The target was riboflavin kinase from Thermoprotei, an enzyme that phosphorylates riboflavin. The binding site combined a helical surface with a neighbouring stretch of strand and loop, where hydrophobic side chains lay among polar and charged groups.

The target sequence, possibly one domain of the protein: MMLRVEATVVSGIGDGRKYVSLPVYTDILSRILGSKPYYGTLNVVLSSLSVDELMSICTPGIVNDIVLGDVSYGGFYYWYSKILERRNGISEDVIVVRPFRSKNPKNVVEVISDKCLREYLGLVDGDVITIEFKC

The starting design, a 76-residue minibinder: SENLTEEERKARFLAKKEEAYEDILKEIAESSVSEEDKEKLFNQAAKSFGKMSPKDNEFYIEVAVSYFLREIEELE

Backbone model:
Amino acid sequence: MMLRVEATVVSGIGDGRKYVSLPVYTDILSRILGSKPYYGTLNVVLSSLSVDELMSICTPGIVNDIVLGDVSYGGFYYWYSKILERRNGISEDVIVVRPFRSKNPKNVVEVISDKCLREYLGLVDGDVITIEFKC
Amino acid sequence: SENLTEEERKARFLAKKEEAYEDILKEIAESSVSEEDKEKLFNQAAKSFGKMSPKDNEFYIEVAVSYFLREIEELE
């Protein structure tokens, strides 16, 4: 099943570059994504639903907390997804994530790719994209 | 895929976890790190692998193995 949601590009709270570049997260995300992630995330506001509503419609993958070297690495929900950029006709395979301890609003998710999505798709804050979730 | 029963998946997870843990213990023991660093690594490995359950994704085992091999290399 596929679910298409319009989303608006925003600047999120937190530091996606910092977390994606930690070796443990790089390793985890590489296995999920199938390639080395770009060190950064694209934050988007889902136009019509919260993350809780998204999870009720589209069951996420789950990465639970993992303890390594006396450090607890926080887990996250994830969805295999595709960005559909209509201005350019580009379709890009991505991972959408929602960290368990995210400080972002309840309708904000982070998008992870092996590309810098802002540069690759020419995105700025306020731009609207379509995300197709694989459920 | 969904070819495995839940019980078969759990058994495979536990077998892989135990094998990986034994391999890491061997790698620590055979390393050239100090005795102090070996004790630290043994304690950390026991904790990390001990907290893993069949509810976790199988790639957690591989992530933990990679983590400890990196730690050994950096301390040698």

All structures and binding effects described here were predicted by computation, and none was measured.

From the binder's second helix, Q44 hydrogen-bonded to target D70, S48 bonded to the backbone of target V67, and K47 and K51 rested against that valine. Binder N57, in a loop, bonded to the backbone of target I62. From the third helix, binder F59, E62 and V63 met the target's helical surface, while binder Y60 and Y67 lay along its strand and loop. Each step edited the working design, meaning the best one found so far, and edits always refer to binder positions.

The first step combined Y60Q and V63Y, which seemed to strongly disfavor complex formation in the prediction. Binder Y60 had leaned on target V63, N64 and I66 and bonded to the N64 backbone, while binder V63 had touched target I28. The variant could not be placed reliably on the target, and neither edit could be blamed alone.

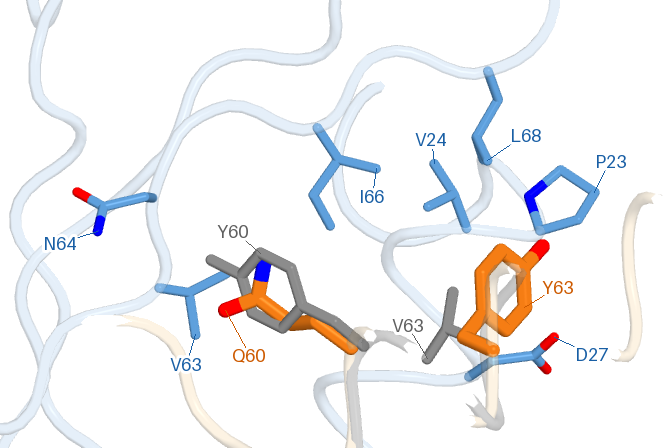
Binder edits Y60Q and V63Y, with old side chains in gray, new ones in orange and target residues, including V24, N64 and I66, in blue. Throughout, dashed lines are the polar contacts of just the one model drawn; the text counts only contacts that most of the models share.

The binder with V63K and Y67Q was a far weaker predicted hit than the working design. Binder V63 had contacted target I28, and binder Y67 had covered target L68 and G69. Polar replacements plausibly suited these greasy surfaces poorly, but no dependable arrangement emerged to show how.

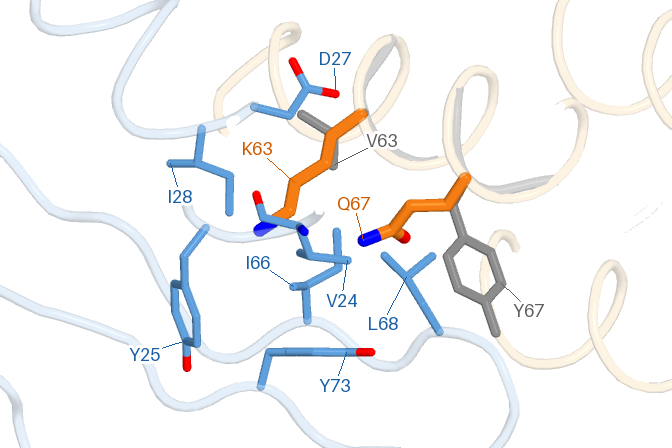
V63K and Y67Q laid onto the earlier design's pose, near target I28, L68 and Y73.

With N57I and V63Y, computed affinity decreased. Binder I57 lost the bond to the backbone of target I62 and only grazed that strand. The new tyrosine bonded to the backbone of target V24 and contacted target D27 and L68. Binder Y60 moved its backbone bond from target N64 to V67, and binder D56 bonded to target N64. The new contacts apparently did not repay the rearrangement.

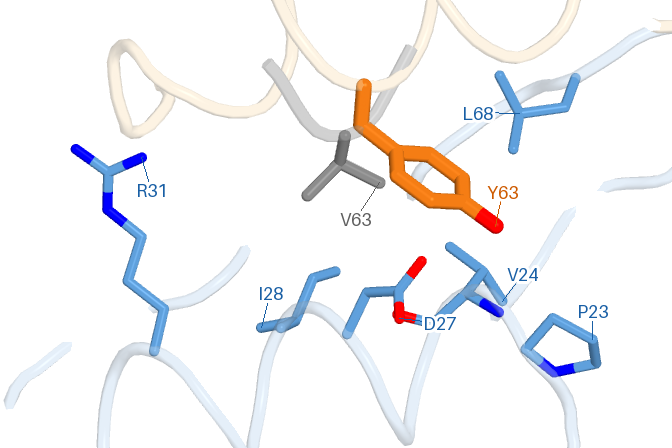
V63Y beside target V24, D27, I28 and L68.

E62K was predicted to favor complex formation and entered the working design. Binder E62, on the third helix, had formed a salt bridge with target R31. The lysine still lay against that arginine, now bringing two positive charges together. Such a pairing is normally unfavorable, so the contacts did not explain the gain.

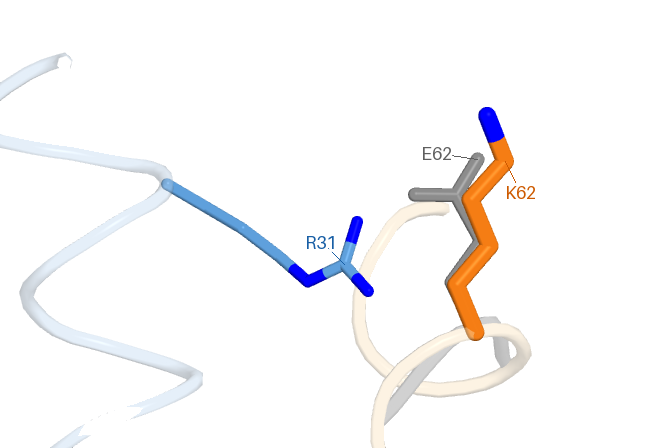
E62K next to target R31.

Pairing K51L with R70Y gave a much weaker hit in the prediction. Binder K51 had rested on target V67, and binder R70, on the third helix, on target P23. The variant had no trustworthy placement, leaving the two effects unresolved.

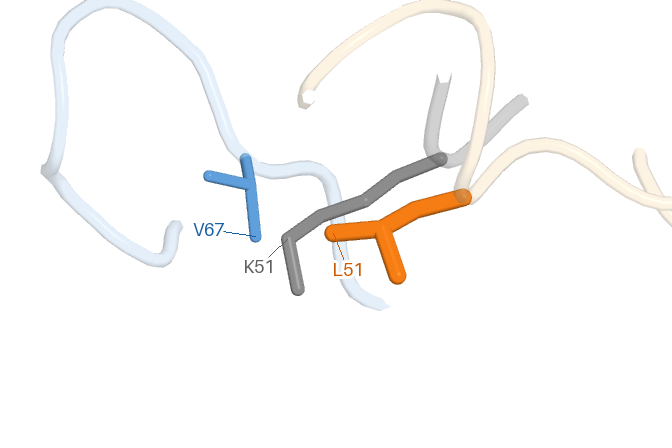
K51L next to target V67.

With F68Y, modelled affinity increased, and the edit was kept. On the third helix, binder F68 had only brushed target L68, whereas the tyrosine hydrogen-bonded to the backbone of target G69. The added hydroxyl probably supplied an anchor while preserving the ring, although binder S48 lost its packing against target L68.

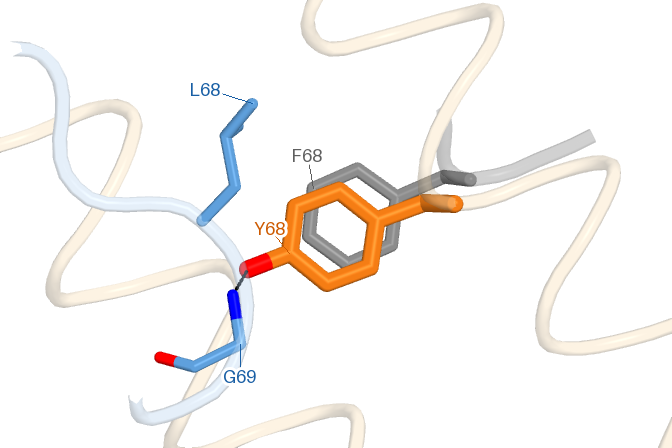
F68Y beside target L68 and G69.

K51V alone was predicted to strongly disfavor complex formation. The lysine had lain against target V67, and with valine no convincing complex formed. Since the leucine variant had also fared badly, hydrophobicity seemed insufficient here, and lysine's reach or charge may have mattered.

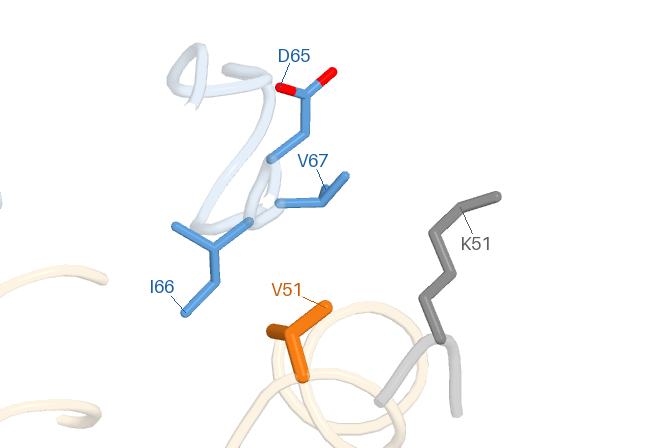
K51V laid onto the earlier design's pose, near target D65, I66 and V67.

The binder carrying S48F and Y67V was computed to be a far weaker hit. Phenylalanine lacked the hydroxyl with which binder S48 could bond to the backbone of target V67. Valine removed the ring that by now spanned target V24, L68 and G69. Either change could have explained why the binder's position became uncertain.

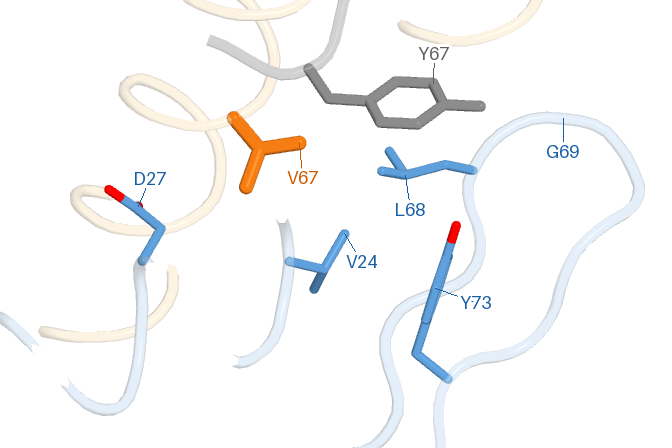
Y67V among target V24, L68, G69 and Y73.

With Y67I alone, predicted affinity fell sharply. No reliable arrangement replaced the tyrosine's contacts with target V24, L68 and G69. Isoleucine is hydrophobic too, which suggested that this patch needed the breadth or flatness of a ring.

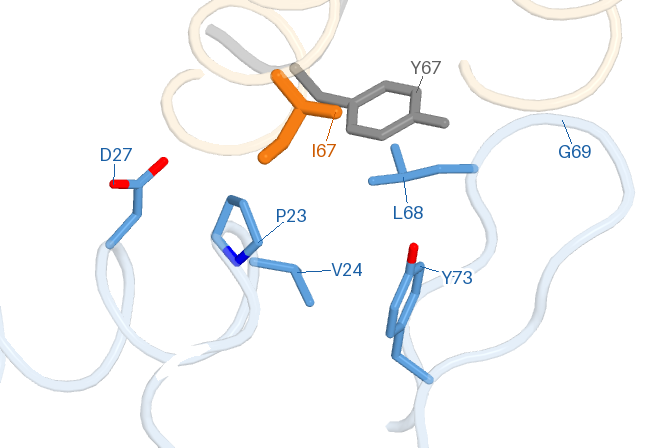
Y67I among target P23, V24, L68 and G69.

Y67R seemed, in the model, to weigh heavily against complex formation. Arginine offered length but brought a charge to the largely nonpolar patch around target V24 and L68, and the binder found no settled position. Size alone apparently could not replace the ring.

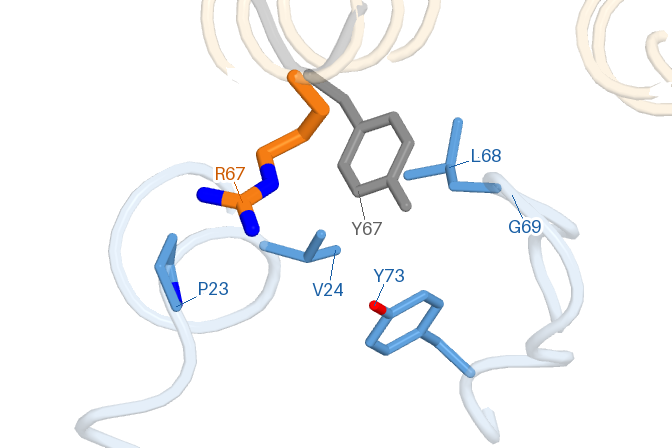
Y67R laid onto the earlier design's pose, near target V24, L68 and G69.

Together, K47R and S48A made a much weaker predicted hit. Binder R47 traded contact with target V67 for a salt bridge to target D70, while binder A48 lost the bond to the V67 backbone and scarcely reached the target. Binder F59 and Y60 gained contacts with target I32 and N64, respectively. The lost hydrogen bond may have outweighed these gains, though neither edit was tested alone.

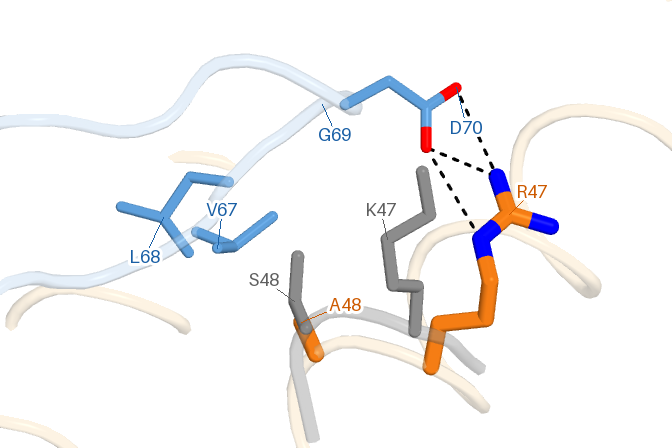
K47R and S48A beside target V67, L68, G69 and D70.

With D56H and Y60M, computed affinity rose greatly, and both edits joined the working design. In the binder's loop, D56 had hardly reached target N64, whereas H56 bonded to the backbone of target D65. Binder M60 gave up the tyrosine's bond to target N64 but nestled among target I28, V63 and I66, a hydrophobic cluster that plausibly suited flexible methionine. Binder M52 also gained contact with target I66, binder K55 made a backbone hydrogen bond with target N64, and binder F59 shifted from target I28 to I32. The credit belonged to the pair.

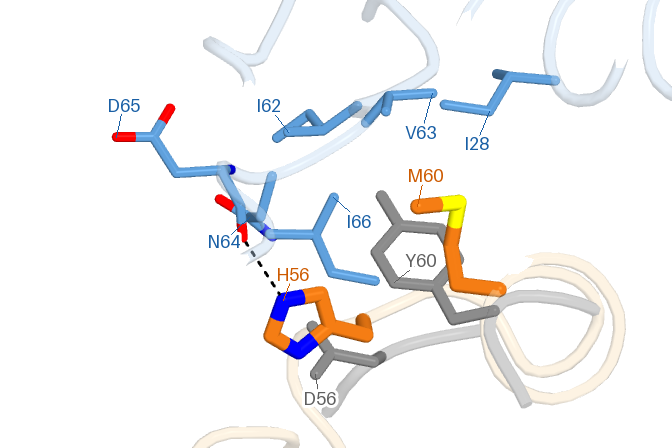
D56H and Y60M with target I28, V63, D65 and I66.

S48W with Y68M was expected to strongly disfavor complex formation. The edits removed the hydroxyls of two residues bonded to the target backbone, at V67 and G69, and tryptophan added considerable bulk. With no credible placement of the variant, crowding and lost bonds both remained possible causes.

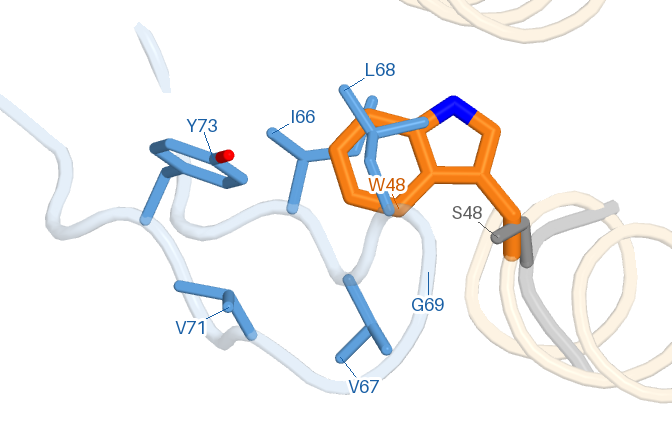
S48W laid onto the earlier design's pose, near target I66, V67 and L68.

The A64E binder was modelled as a far weaker hit. Binder A64, on the third helix, had made only glancing contact with target L68, yet the variant had no well-defined bound position. There was probably little room for a larger, charged group beside that leucine.

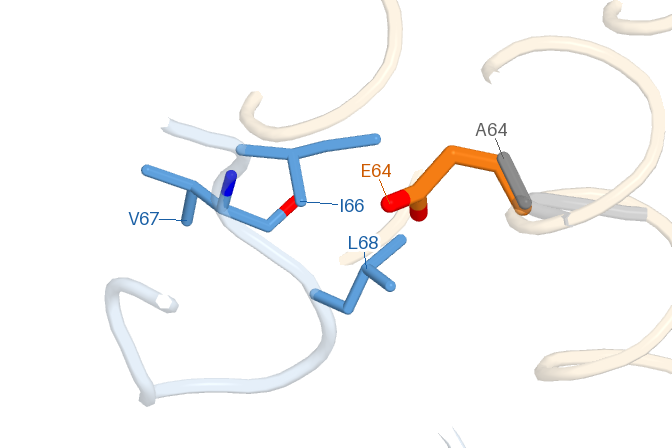
A64E laid onto the earlier design's pose, near target I66, V67 and L68.

With Y67F, predicted affinity roughly matched that of the working design, which kept its tyrosine. Phenylalanine preserved the contacts with target V24, L68 and G69. Set beside the isoleucine and arginine results, this suggested that the ring mattered and the hydroxyl was dispensable.

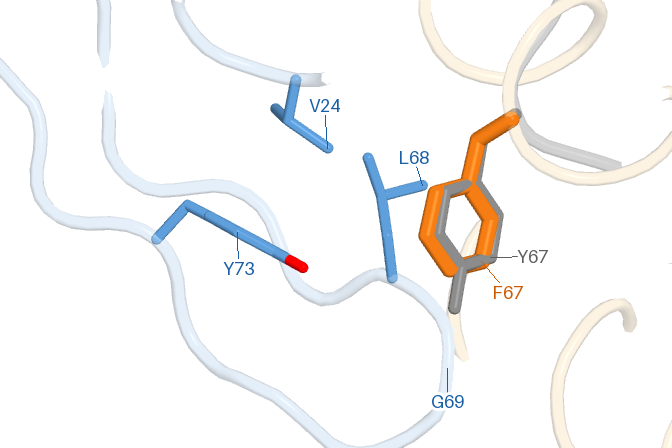
Y67F among target V24, L68, G69 and Y73.

K62P seemed to leave predicted complex formation about unchanged and was not adopted. Proline still touched target R31, without the like-charge pairing. Binder V63 gained contact with target D27, while binder M60 lost contact with target V63. The earlier benefit at this position may therefore have come from removing glutamate more than from adding lysine.

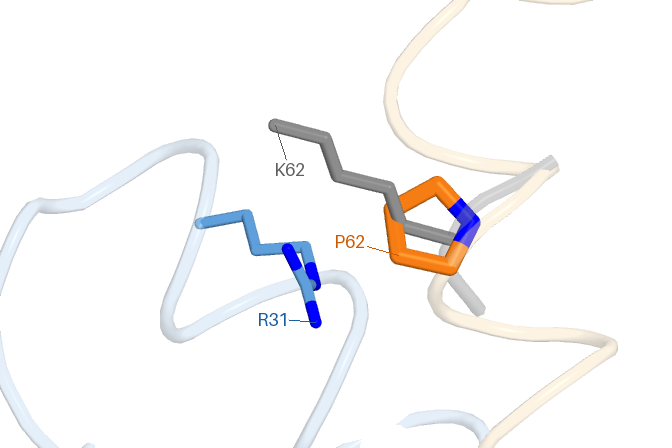
K62P next to target R31.

The binder with H56F was a comparable predicted hit, so histidine stayed. Phenylalanine lay against target N64 and I66 instead of bonding to target D65, and binder K55 lost its backbone bond to target N64. Added packing may have offset the lost hydrogen bonds.

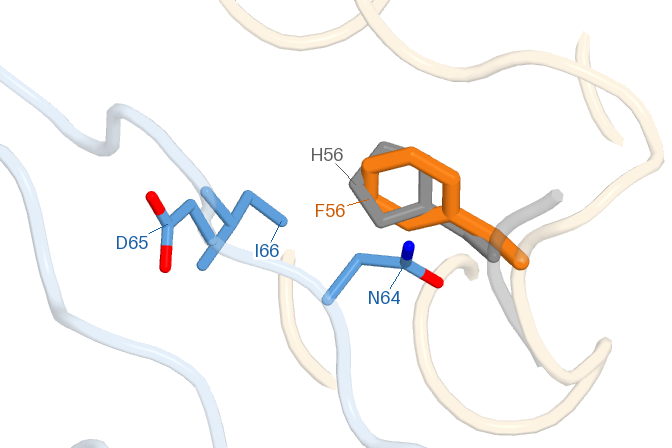
H56F beside target N64, D65 and I66.

The best design overall carried D56H, Y60M, E62K and F68Y. It was predicted to bind far better than the starting design, with a confidently modelled interface.

Its sequence was: SENLTEEERKARFLAKKEEAYEDILKEIAESSVSEEDKEKLFNQAAKSFGKMSPKHNEFMIKVAVSYYLREIEELE

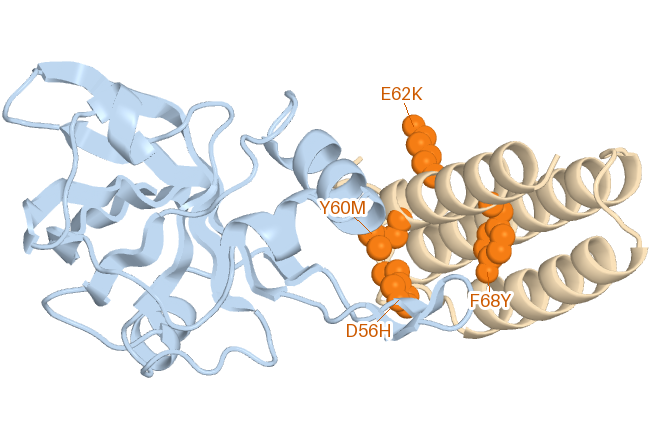
The whole final complex, with the target in pale blue, the binder in pale orange and side chains that differ from the start as orange spheres.

For this target, the predictions favored a binder that hydrogen-bonded along the backbone from target N64 to G69 while covering the hydrophobic side chains nearby. On the binder, that meant a small hydroxyl-bearing serine at 48, lysine at 51, an aromatic ring at 67 and tyrosine at 68. Methionine at 60, reaching between the target's helix and strands, was favored together with histidine at 56, where phenylalanine served about equally well. Binder position 62 did better with lysine than glutamate and also tolerated proline. Binder Q44, K47, F59 and V63 lined the interface too, although none was tested alone.

The predictions argued against non-aromatic residues at binder position 67, valine at 51 and glutamate in place of the small alanine at 64. Variants replacing binder S48 or V63 also fared poorly, though always alongside another edit. A salt bridge or an extra hydrogen bond did not by itself ensure stronger predicted binding.